How can a protein grip a surface that mixes greasy side chains with charged ones? It must cover the hydrocarbon without stranding polar groups away from water. That is the problem posed by this largely helical site on a DUF721 domain-containing protein from Schleiferiaceae. All structures and binding effects here are computed predictions, not measurements.

Target sequence: MKRKNELSLGEVLQLLKKKYGWGDKMMEVAAKNAWYRILGPVAQNHTINISYERQTLTIHLNSSVLREELWMYKEKLIKAINEEIGQEEIVVKNIVLL

Starting binder, a 92-residue minibinder: PEFTDEELELVVKVFEGPPSEVTDEDFRRKISILRRMARSGVDREERRRLEGALEELLRRQGITDPEEIRRRQEIAAAALKSQLRVFAEDSQ

This is the structural model for those sequences.
């Protein structure tokens, strides 16, 4: 029979998440994915560069119109991103639009 | 009032079309349409018209597989729903 103390990969990942929380890489991936899922092809077409550091998502856009409009909806965009990620902890606290 | 075919085609074009075919004016018009959609809602008939416009766009691009078209329509609908939540007016 299998040994009682062995953990599946899934159980190990849950223990690490519970013990350490999400690491910076997991938060980065989640935040970037949420950005692309929310705006869809508009984000694909107009995002030059996107980076994540210290709970701040920095997005370089190739459209001044998109940048202006999203700036007006910054707070709702942050809320939508965190809701799309679905974690209890806030992953994105601020967005910088360049 | 209800959205015209031209407006729905523009939303689809900017949303799913080739980036080289999208002007700054097209983008600004799309944002204006999204704001109106967020205020009025998008009913079932309008969703079907959006799906048809996307299918026509995809067919022009050479995408004719019915399963791929349906997959693209589902992805676009989910993205639109999220975008409408972003642009929903909240005056509090």
């Amino acid at each position: 029979m299998k040994r009682k103390n062995e953990l599946s990969l899934g159980e190990v990942l849950q223990l690490l998440k519970k013990k350490y929380g999400w690491g910076d890489k997991m938060m980065e991936v989640a935040a970037k994915n949420a950005w692309y899922r929310i705006l869809g092809p508009v984000a694909q077409n107009h995002t030059i560069n996107i980076s994540y550091e210290r709970q701040t998502l920095t997005i370089h856009l190739n459209s001044s119109v998109l940048r202006e409009e999203l700036w007006m909806y910054k707070e709702k965009l942050i809320k939508a991103i965190n809701e799309e990620i679905g974690q209890e902890e806030i992953v994105v606290k601020n967005i910088v639009l360049l | 009032p209800e959205f015209t075919d031209e407006e729905l085609e523009l939303v689809v074009k900017v949303f799913e079309g080739p980036p080289s075919e999208v002007t700054d004016e097209d983008f600004r018009r799309k944002i204006s349409i999204l704001r109106r959609m967020a205020r009025s809602g998008v009913d079932r008939e309008e969703r079907r018209r959006l799906e048809g416009a996307l299918e026509e766009l995809l067919r022009r691009q050479g995408i004719t597989d019915p399963e791929e078209i349906r997959r693209r329509q589902e992805i676009a609908a989910a993205a639109l729903k999220s975008q409408l939540r972003v642009f929903a007016e909240d005056s509090q």

Each design mutates the parent sequence, the best binder so far, and is compared with it. Residues belong to the binder unless assigned to the target.

## Design 1

Problem: Loop residue P19 rests on target N45, F87 in helix 4 lies against target Y73, and loop residue D90 grazes target K76. Would P19R/F87Y/D90L strengthen the predicted grip?

Solution: No, the predicted grip weakens, and no reliable pose emerges. Losing proline's rigidity or the acid near a lysine could contribute.

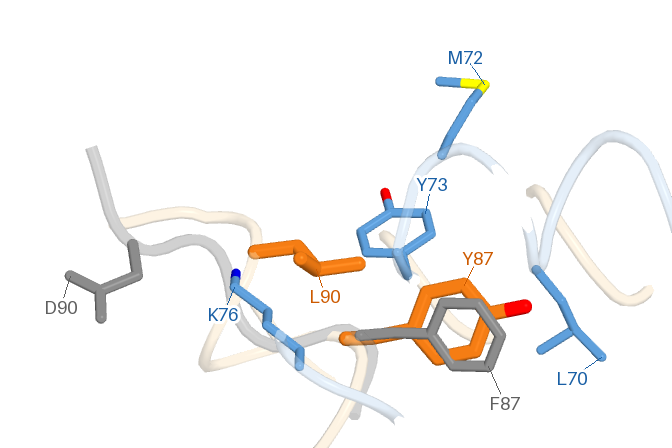
D90L and F87Y overlaid on the parent pose near target Y73 and K76, with old side chains gray, new ones orange and target residues blue. Throughout, dashed lines are the polar contacts of just the one model drawn; the text counts only contacts that most of the models share.

## Design 2

Problem: F27 in helix 2 covers target V42, H46, V65 and L66, F87 meets target Y73, and the backbone of loop residue A88 hydrogen-bonds to target K76. Does F27H/F87M/A88D outperform the parent in modelled binding?

Solution: No, it is predicted to underperform, and its placement is uncertain. Polar histidine may suit the greasy patch poorly.

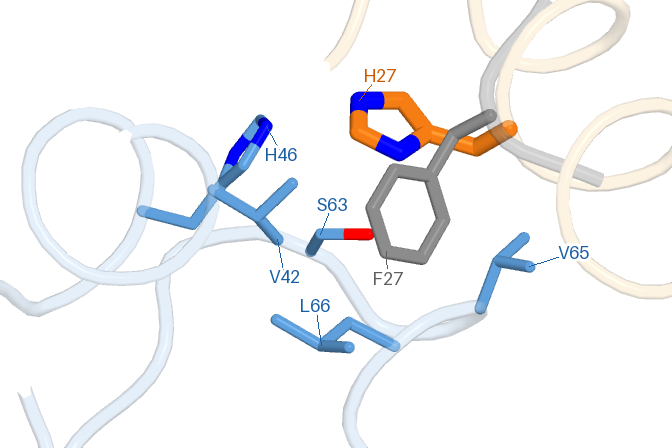
F27H overlaid on the parent pose near target V42, H46 and L66.

## Design 3

Problem: F15 in helix 1 contacts target P41 and V42. In helix 2, D24 brushes target S63 and V65, while R35 pairs with target E69 and hydrogen-bonds to target Y73. Is F15Y/D24E/R35K likely to hurt the interaction?

Solution: No, it should actually help, and this becomes the parent. Y15 lies along target L39, G40 and P41 and forms a backbone hydrogen bond with target V42, which V22 now touches. E24 hydrogen-bonds to target S63 and the backbone of target S64 and V65, plausibly thanks to its longer reach. K35 keeps the salt bridge and leans on target Y73. Q83 loses its bond to the target L39 backbone. No single mutation can claim the gain.

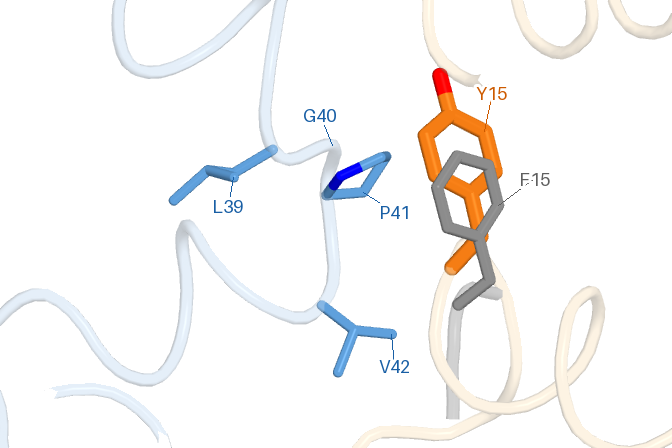
F15Y beside target L39, G40, P41 and V42.

## Design 4

Problem: P19 touches target N45, while in helix 4, S82 meets target I38 and V86 meets target L77. Does P19N/S82I/V86D do anything to predicted binding?

Solution: Yes, it greatly weakens predicted binding, leaving no dependable pose. Aspartate against leucine is a likely cost, since burying a charge strips away its water.

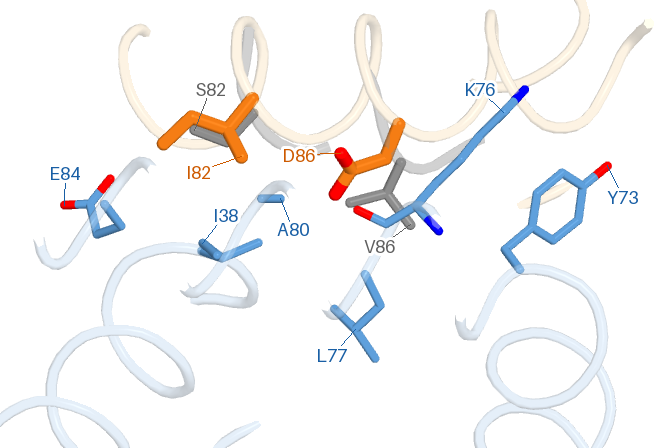
S82I and V86D overlaid on the parent pose near target I38 and L77.

## Design 5

Problem: In helix 4, R85 forms a salt bridge with target E83, and F87 contacts target L70 and Y73. Is R85W/F87I expected to bind more tightly than the parent?

Solution: No, far less tightly in the prediction, with no settled pose. Tryptophan cannot supply the positive charge, and isoleucine may fit less well than a flat ring.

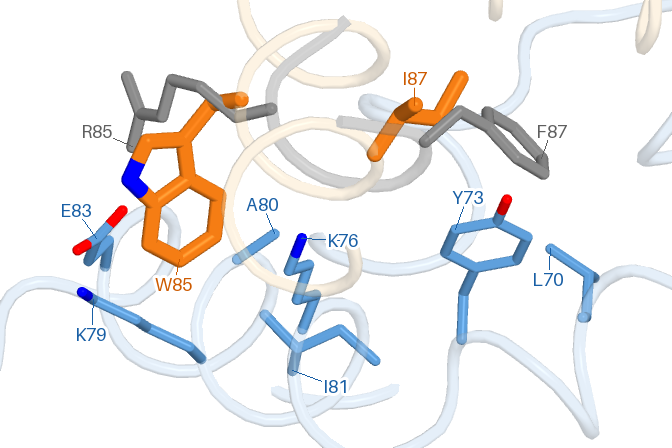
R85W and F87I overlaid on the parent pose near target L70, Y73 and E83.

## Design 6

Problem: R85 pairs with target E83, F87 sits against target L70 and Y73, and loop residue E89 hydrogen-bonds to target Y73. Would R85H/F87Y/E89V strengthen the modelled grip?

Solution: No, the modelled grip is much weaker and the pose unresolved. Histidine, shorter and mostly neutral, probably replaces arginine poorly, and tyrosine's hydroxyl may lack a partner.

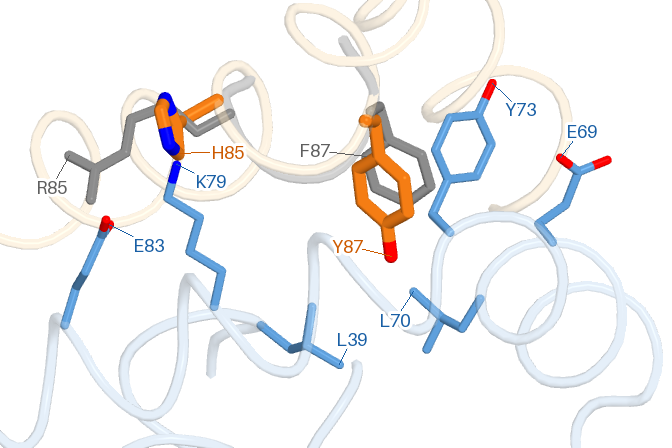
F87Y and R85H overlaid on the parent pose near target L70, Y73 and E83.

## Design 7

Problem: V14 in helix 1 grazes target V42, and F27 lies on target V42, H46 and L66. Does V14I/F27Y outperform the parent in predicted binding?

Solution: No, it is predicted to underperform badly and lacks a trustworthy pose. Both mutations add bulk near target V42, so crowding is possible, as is a buried hydroxyl.

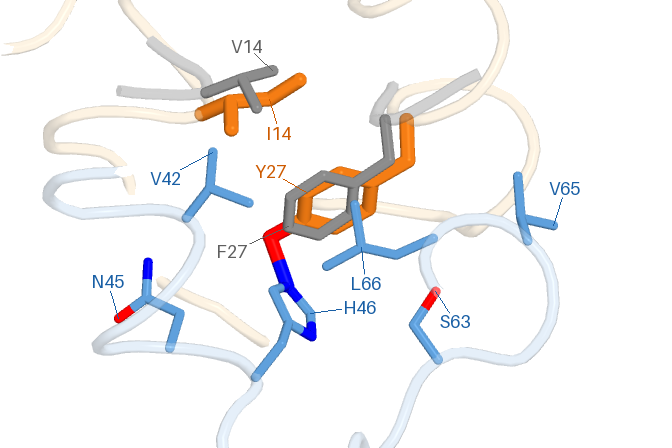
F27Y and V14I near target V42, H46 and L66.

## Design 8

Problem: Y15 lines target L39, G40 and P41 and shares a backbone hydrogen bond with target V42. R28 in helix 2 leans on target V65. Is Y15L/R28E likely to hurt the interaction?

Solution: Yes, it likely hurts a great deal, and no convincing pose remains. Aromatic rings stack well on proline, which leucine may not match. The charge reversal could also matter.

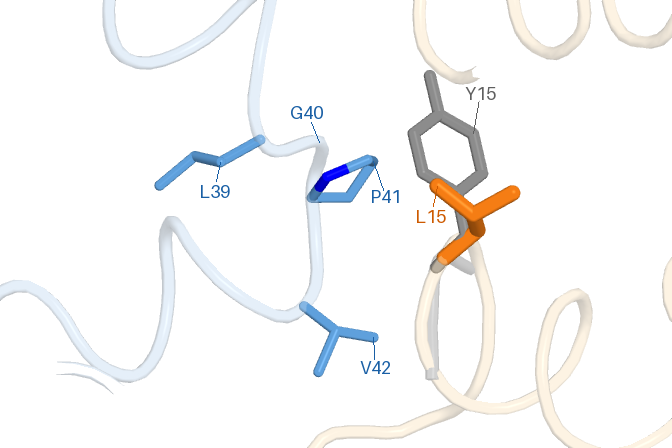
Y15L overlaid on the parent pose near target G40, P41 and V42.

## Design 9

Problem: Q83 in helix 4 hydrogen-bonds to the target I38 backbone, and E89 to target Y73. Does Q83M/E89P do anything to predicted binding?

Solution: Yes, it strengthens predicted binding and becomes the parent. M83 nestles against target I38, P89 skims target K76, and V86 gains contact with target Y73. Hydrophobic packing, perhaps helped by a stiffer loop, seems to outweigh the lost hydrogen bonds.

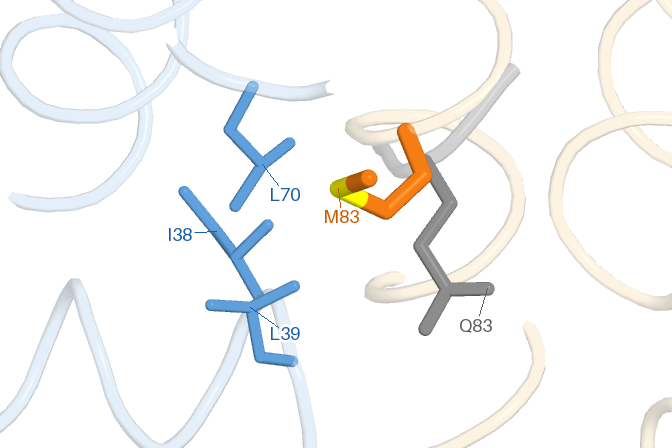
Q83M near target I38, L39 and L70.

## Design 10

Problem: Y15 runs along target L39 through V42, and loop residue V22 touches target V42. Is Y15V/V22R expected to bind more tightly than the parent?

Solution: No, the model has it binding far less tightly, in a shifted pose. V15 hardly reaches target P41, R22 finds no lasting partner, and V86 leaves target Y73. The pair probably leaves a greasy ridge uncovered.

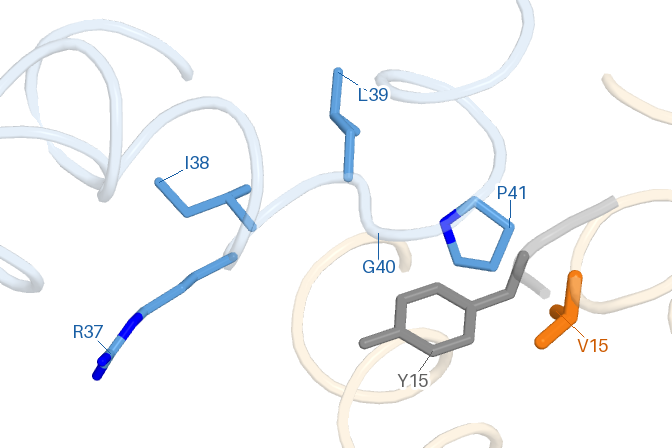
Y15V near target L39, G40 and P41.

## Design 11

Problem: E24 hydrogen-bonds to target S63, S64 and the V65 backbone, while R85 pairs with target E83. Would E24Y/R85T strengthen the predicted grip?

Solution: No, the predicted grip weakens sharply, with no reliable placement. Tyrosine probably cannot mimic a carboxylate accepting bonds at the start of a helix, and threonine cannot form the salt bridge.

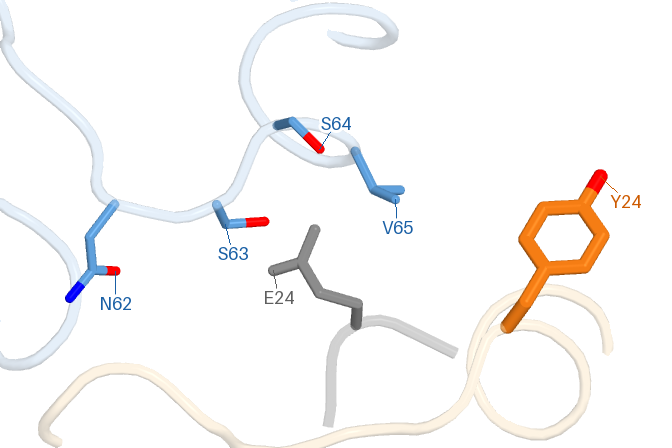
E24Y overlaid on the parent pose near target S63, S64 and V65.

## Design 12

Problem: F27 covers target V42, H46, V65 and L66, and D90 forms a salt bridge with target K76. Does F27L/D90V outperform the parent in modelled binding?

Solution: No, it is predicted to underperform by a wide margin. L27 touches only target H46, and V90 has no stable contact. Y15 lets go of target G40 and V42, and V22 of target V42, although R85 gains a salt bridge to target E84. Thinner packing, the lost lysine pairing or both could be responsible.

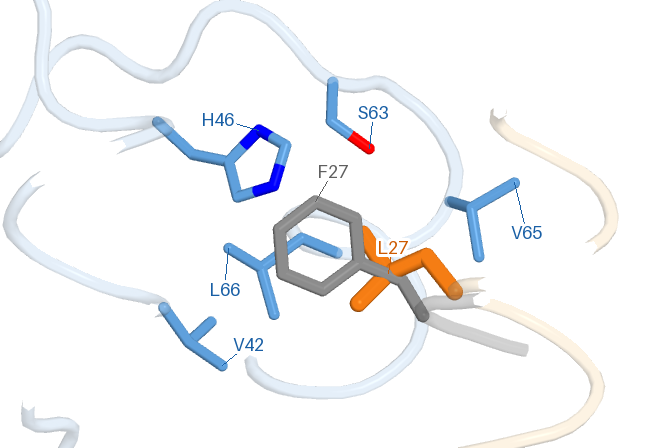
F27L near target V42, H46, V65 and L66.

## Design 13

Problem: F27 occupies the patch around target V42 and L66, and the A88 backbone bonds to target K76. Is F27K/A88G likely to hurt the interaction?

Solution: Yes, it likely hurts severely, and the pose is undetermined. Lysine would bring charge into hydrocarbon surroundings, while glycine may loosen the loop.

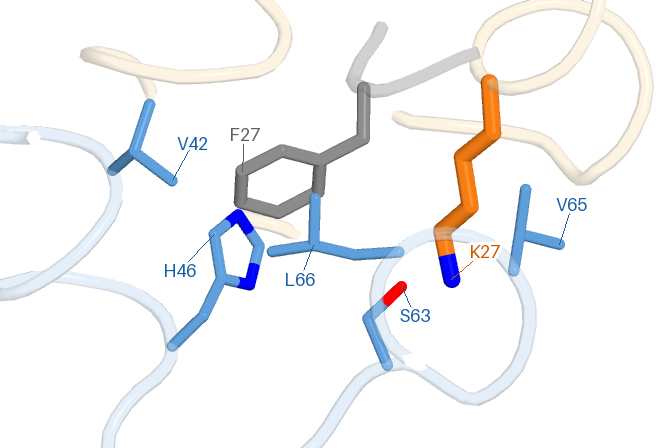
F27K near target V42, H46 and L66.

## Design 14

Problem: F27 sits among target V42, H46, V65 and L66, and R85 pairs with target E83. Does F27R/R85Y do anything to predicted binding?

Solution: Yes, predicted binding falls steeply, without a credible pose. The positive charge is probably misplaced, added at a greasy patch and removed beside an acid.

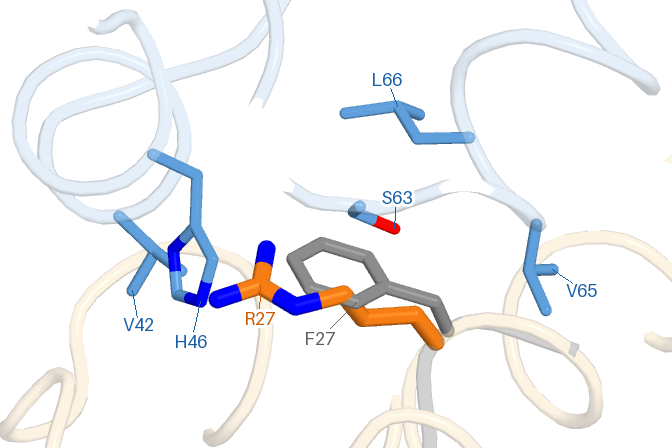
F27R overlaid on the parent pose near target V42, H46 and L66.

## Design 15

Problem: Y15 contacts target L39 through V42, and E24 hydrogen-bonds along target S63 through V65. Is Y15F/E24D, which restores two starting residues, expected to bind more tightly than the parent?

Solution: No, much less tightly by prediction, with no secure pose. Aspartate may fall short of the serines, or the tyrosine hydroxyl may matter. This pair cannot separate the two.

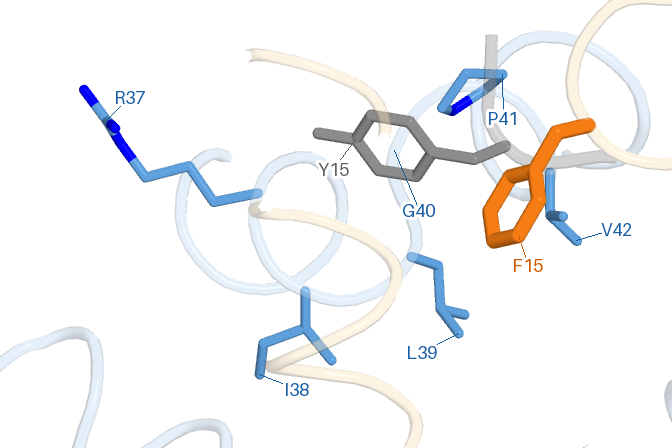
Y15F near target L39, G40, P41 and V42.

## Design 16

Problem: L57 and Q61 in helix 3 and I75 in helix 4 make no sustained target contact. Would L57S/Q61R/I75A strengthen the modelled grip?

Solution: No, the modelled grip weakens. The new residues also stay off the target, but Y15 and V22 lose their hold on target V42, and Y15 on target G40, while the G17 backbone bonds to target N45. Shrinking two hydrophobic side chains may disturb the binder's own packing.

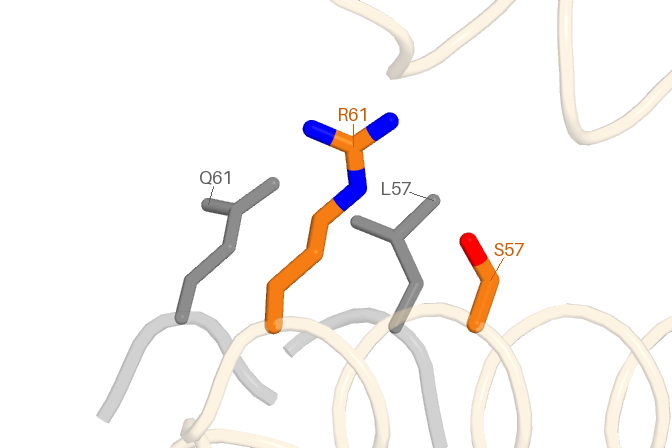
L57S and Q61R, with no target residue close enough to draw.

## Design 17

Problem: F27 covers target V42, H46, V65 and L66, while nearby K30 has no regular target partner. Does F27L/K30L outperform the parent in predicted binding?

Solution: Yes, it is predicted to outperform, and becomes the parent. L27 contacts target H46 and L66, and L30 brushes target V42. M83 gains packing on target V42 and a backbone hydrogen bond with target I38, while R85 bonds to the target A80 backbone. Y15 and V22 release target V42, and Y15 also leaves target G40. Set beside design 12, this suggests that L27 depends on context, perhaps on L30 or the retained D90.

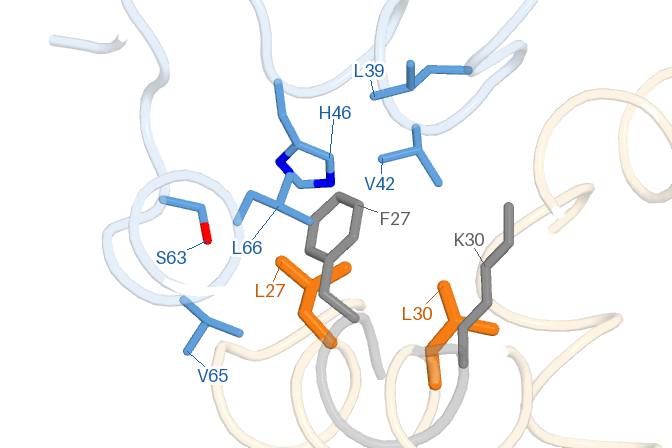
F27L and K30L near target V42, H46 and L66.

## Design 18

Problem: Y15 rests on target P41, and D90 pairs with target K76. Is Y15Q/D90Y likely to hurt the interaction?

Solution: Yes, it likely hurts considerably, and no firm pose is found. Giving up both the ring against proline and the salt bridge is a plausible cause.

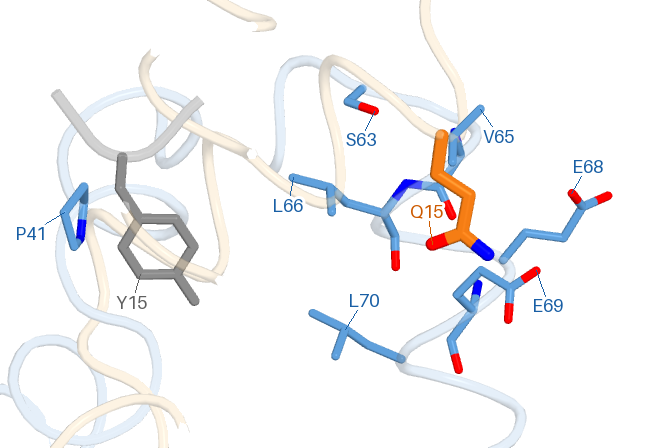
Y15Q overlaid on the parent pose, with target P41, V65 and L66.

## Design 19

Problem: L54 and E56 in helix 3 have no persistent contact with the target. Does L54V/E56R do anything to predicted binding?

Solution: Yes, it strengthens predicted binding and is kept. Neither new residue engages the target, though I31 in helix 2 gains contact with target L66. The contacts do not clearly explain the improvement.

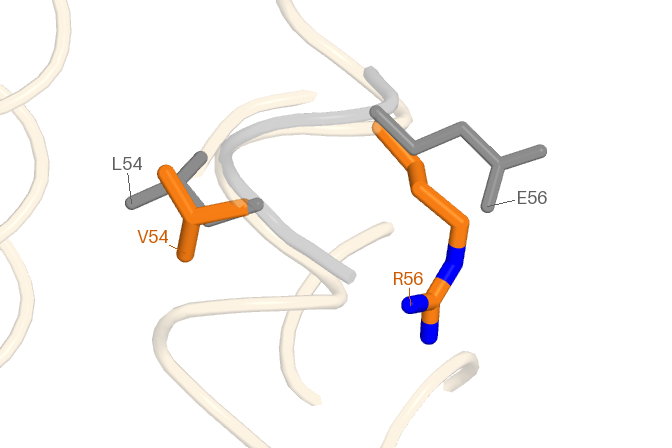
L54V and E56R, with no target residue close enough to draw.

## What the target wants

Design 19 is the best overall, carrying F15Y/D24E/F27L/K30L/R35K/L54V/E56R/Q83M/E89P. It is predicted to bind far better than the start, with a confidently modelled interface.

Final sequence: PEFTDEELELVVKVYEGPPSEVTEEDLRRLISILKRMARSGVDREERRRLEGAVERLLRRQGITDPEEIRRRQEIAAAALKSMLRVFAPDSQ

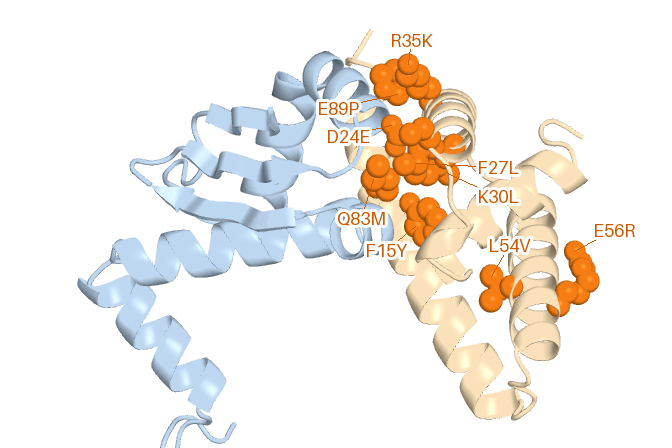
The final complex, with the target pale blue, the binder pale orange and side chains that differ from the start as orange spheres.

Because mutations always came in groups, preferences at single positions are inferences. The predictions favor hydrophobic coverage by an aromatic ring at 15 on target P41, L27 on target H46 and L66 with L30 nearby, and I31 on target L66. From helix 4, they favor M83 on target L39 and V42, V86 on target L77, and F87 on target Y73.

Around this packing, they favor matched polar partners: E24 at target S63 through V65, K35 at target E69, R85 at target E83 and E84, and both D90 and the A88 backbone at target K76.

The predictions argue against polar or charged groups at 27 and 86, nonaromatic residues at 15, replacing E24 or F87, and removing the charges at 85 and 90. They also counsel care in trimming hydrophobic residues such as L57 and I75, even away from the target.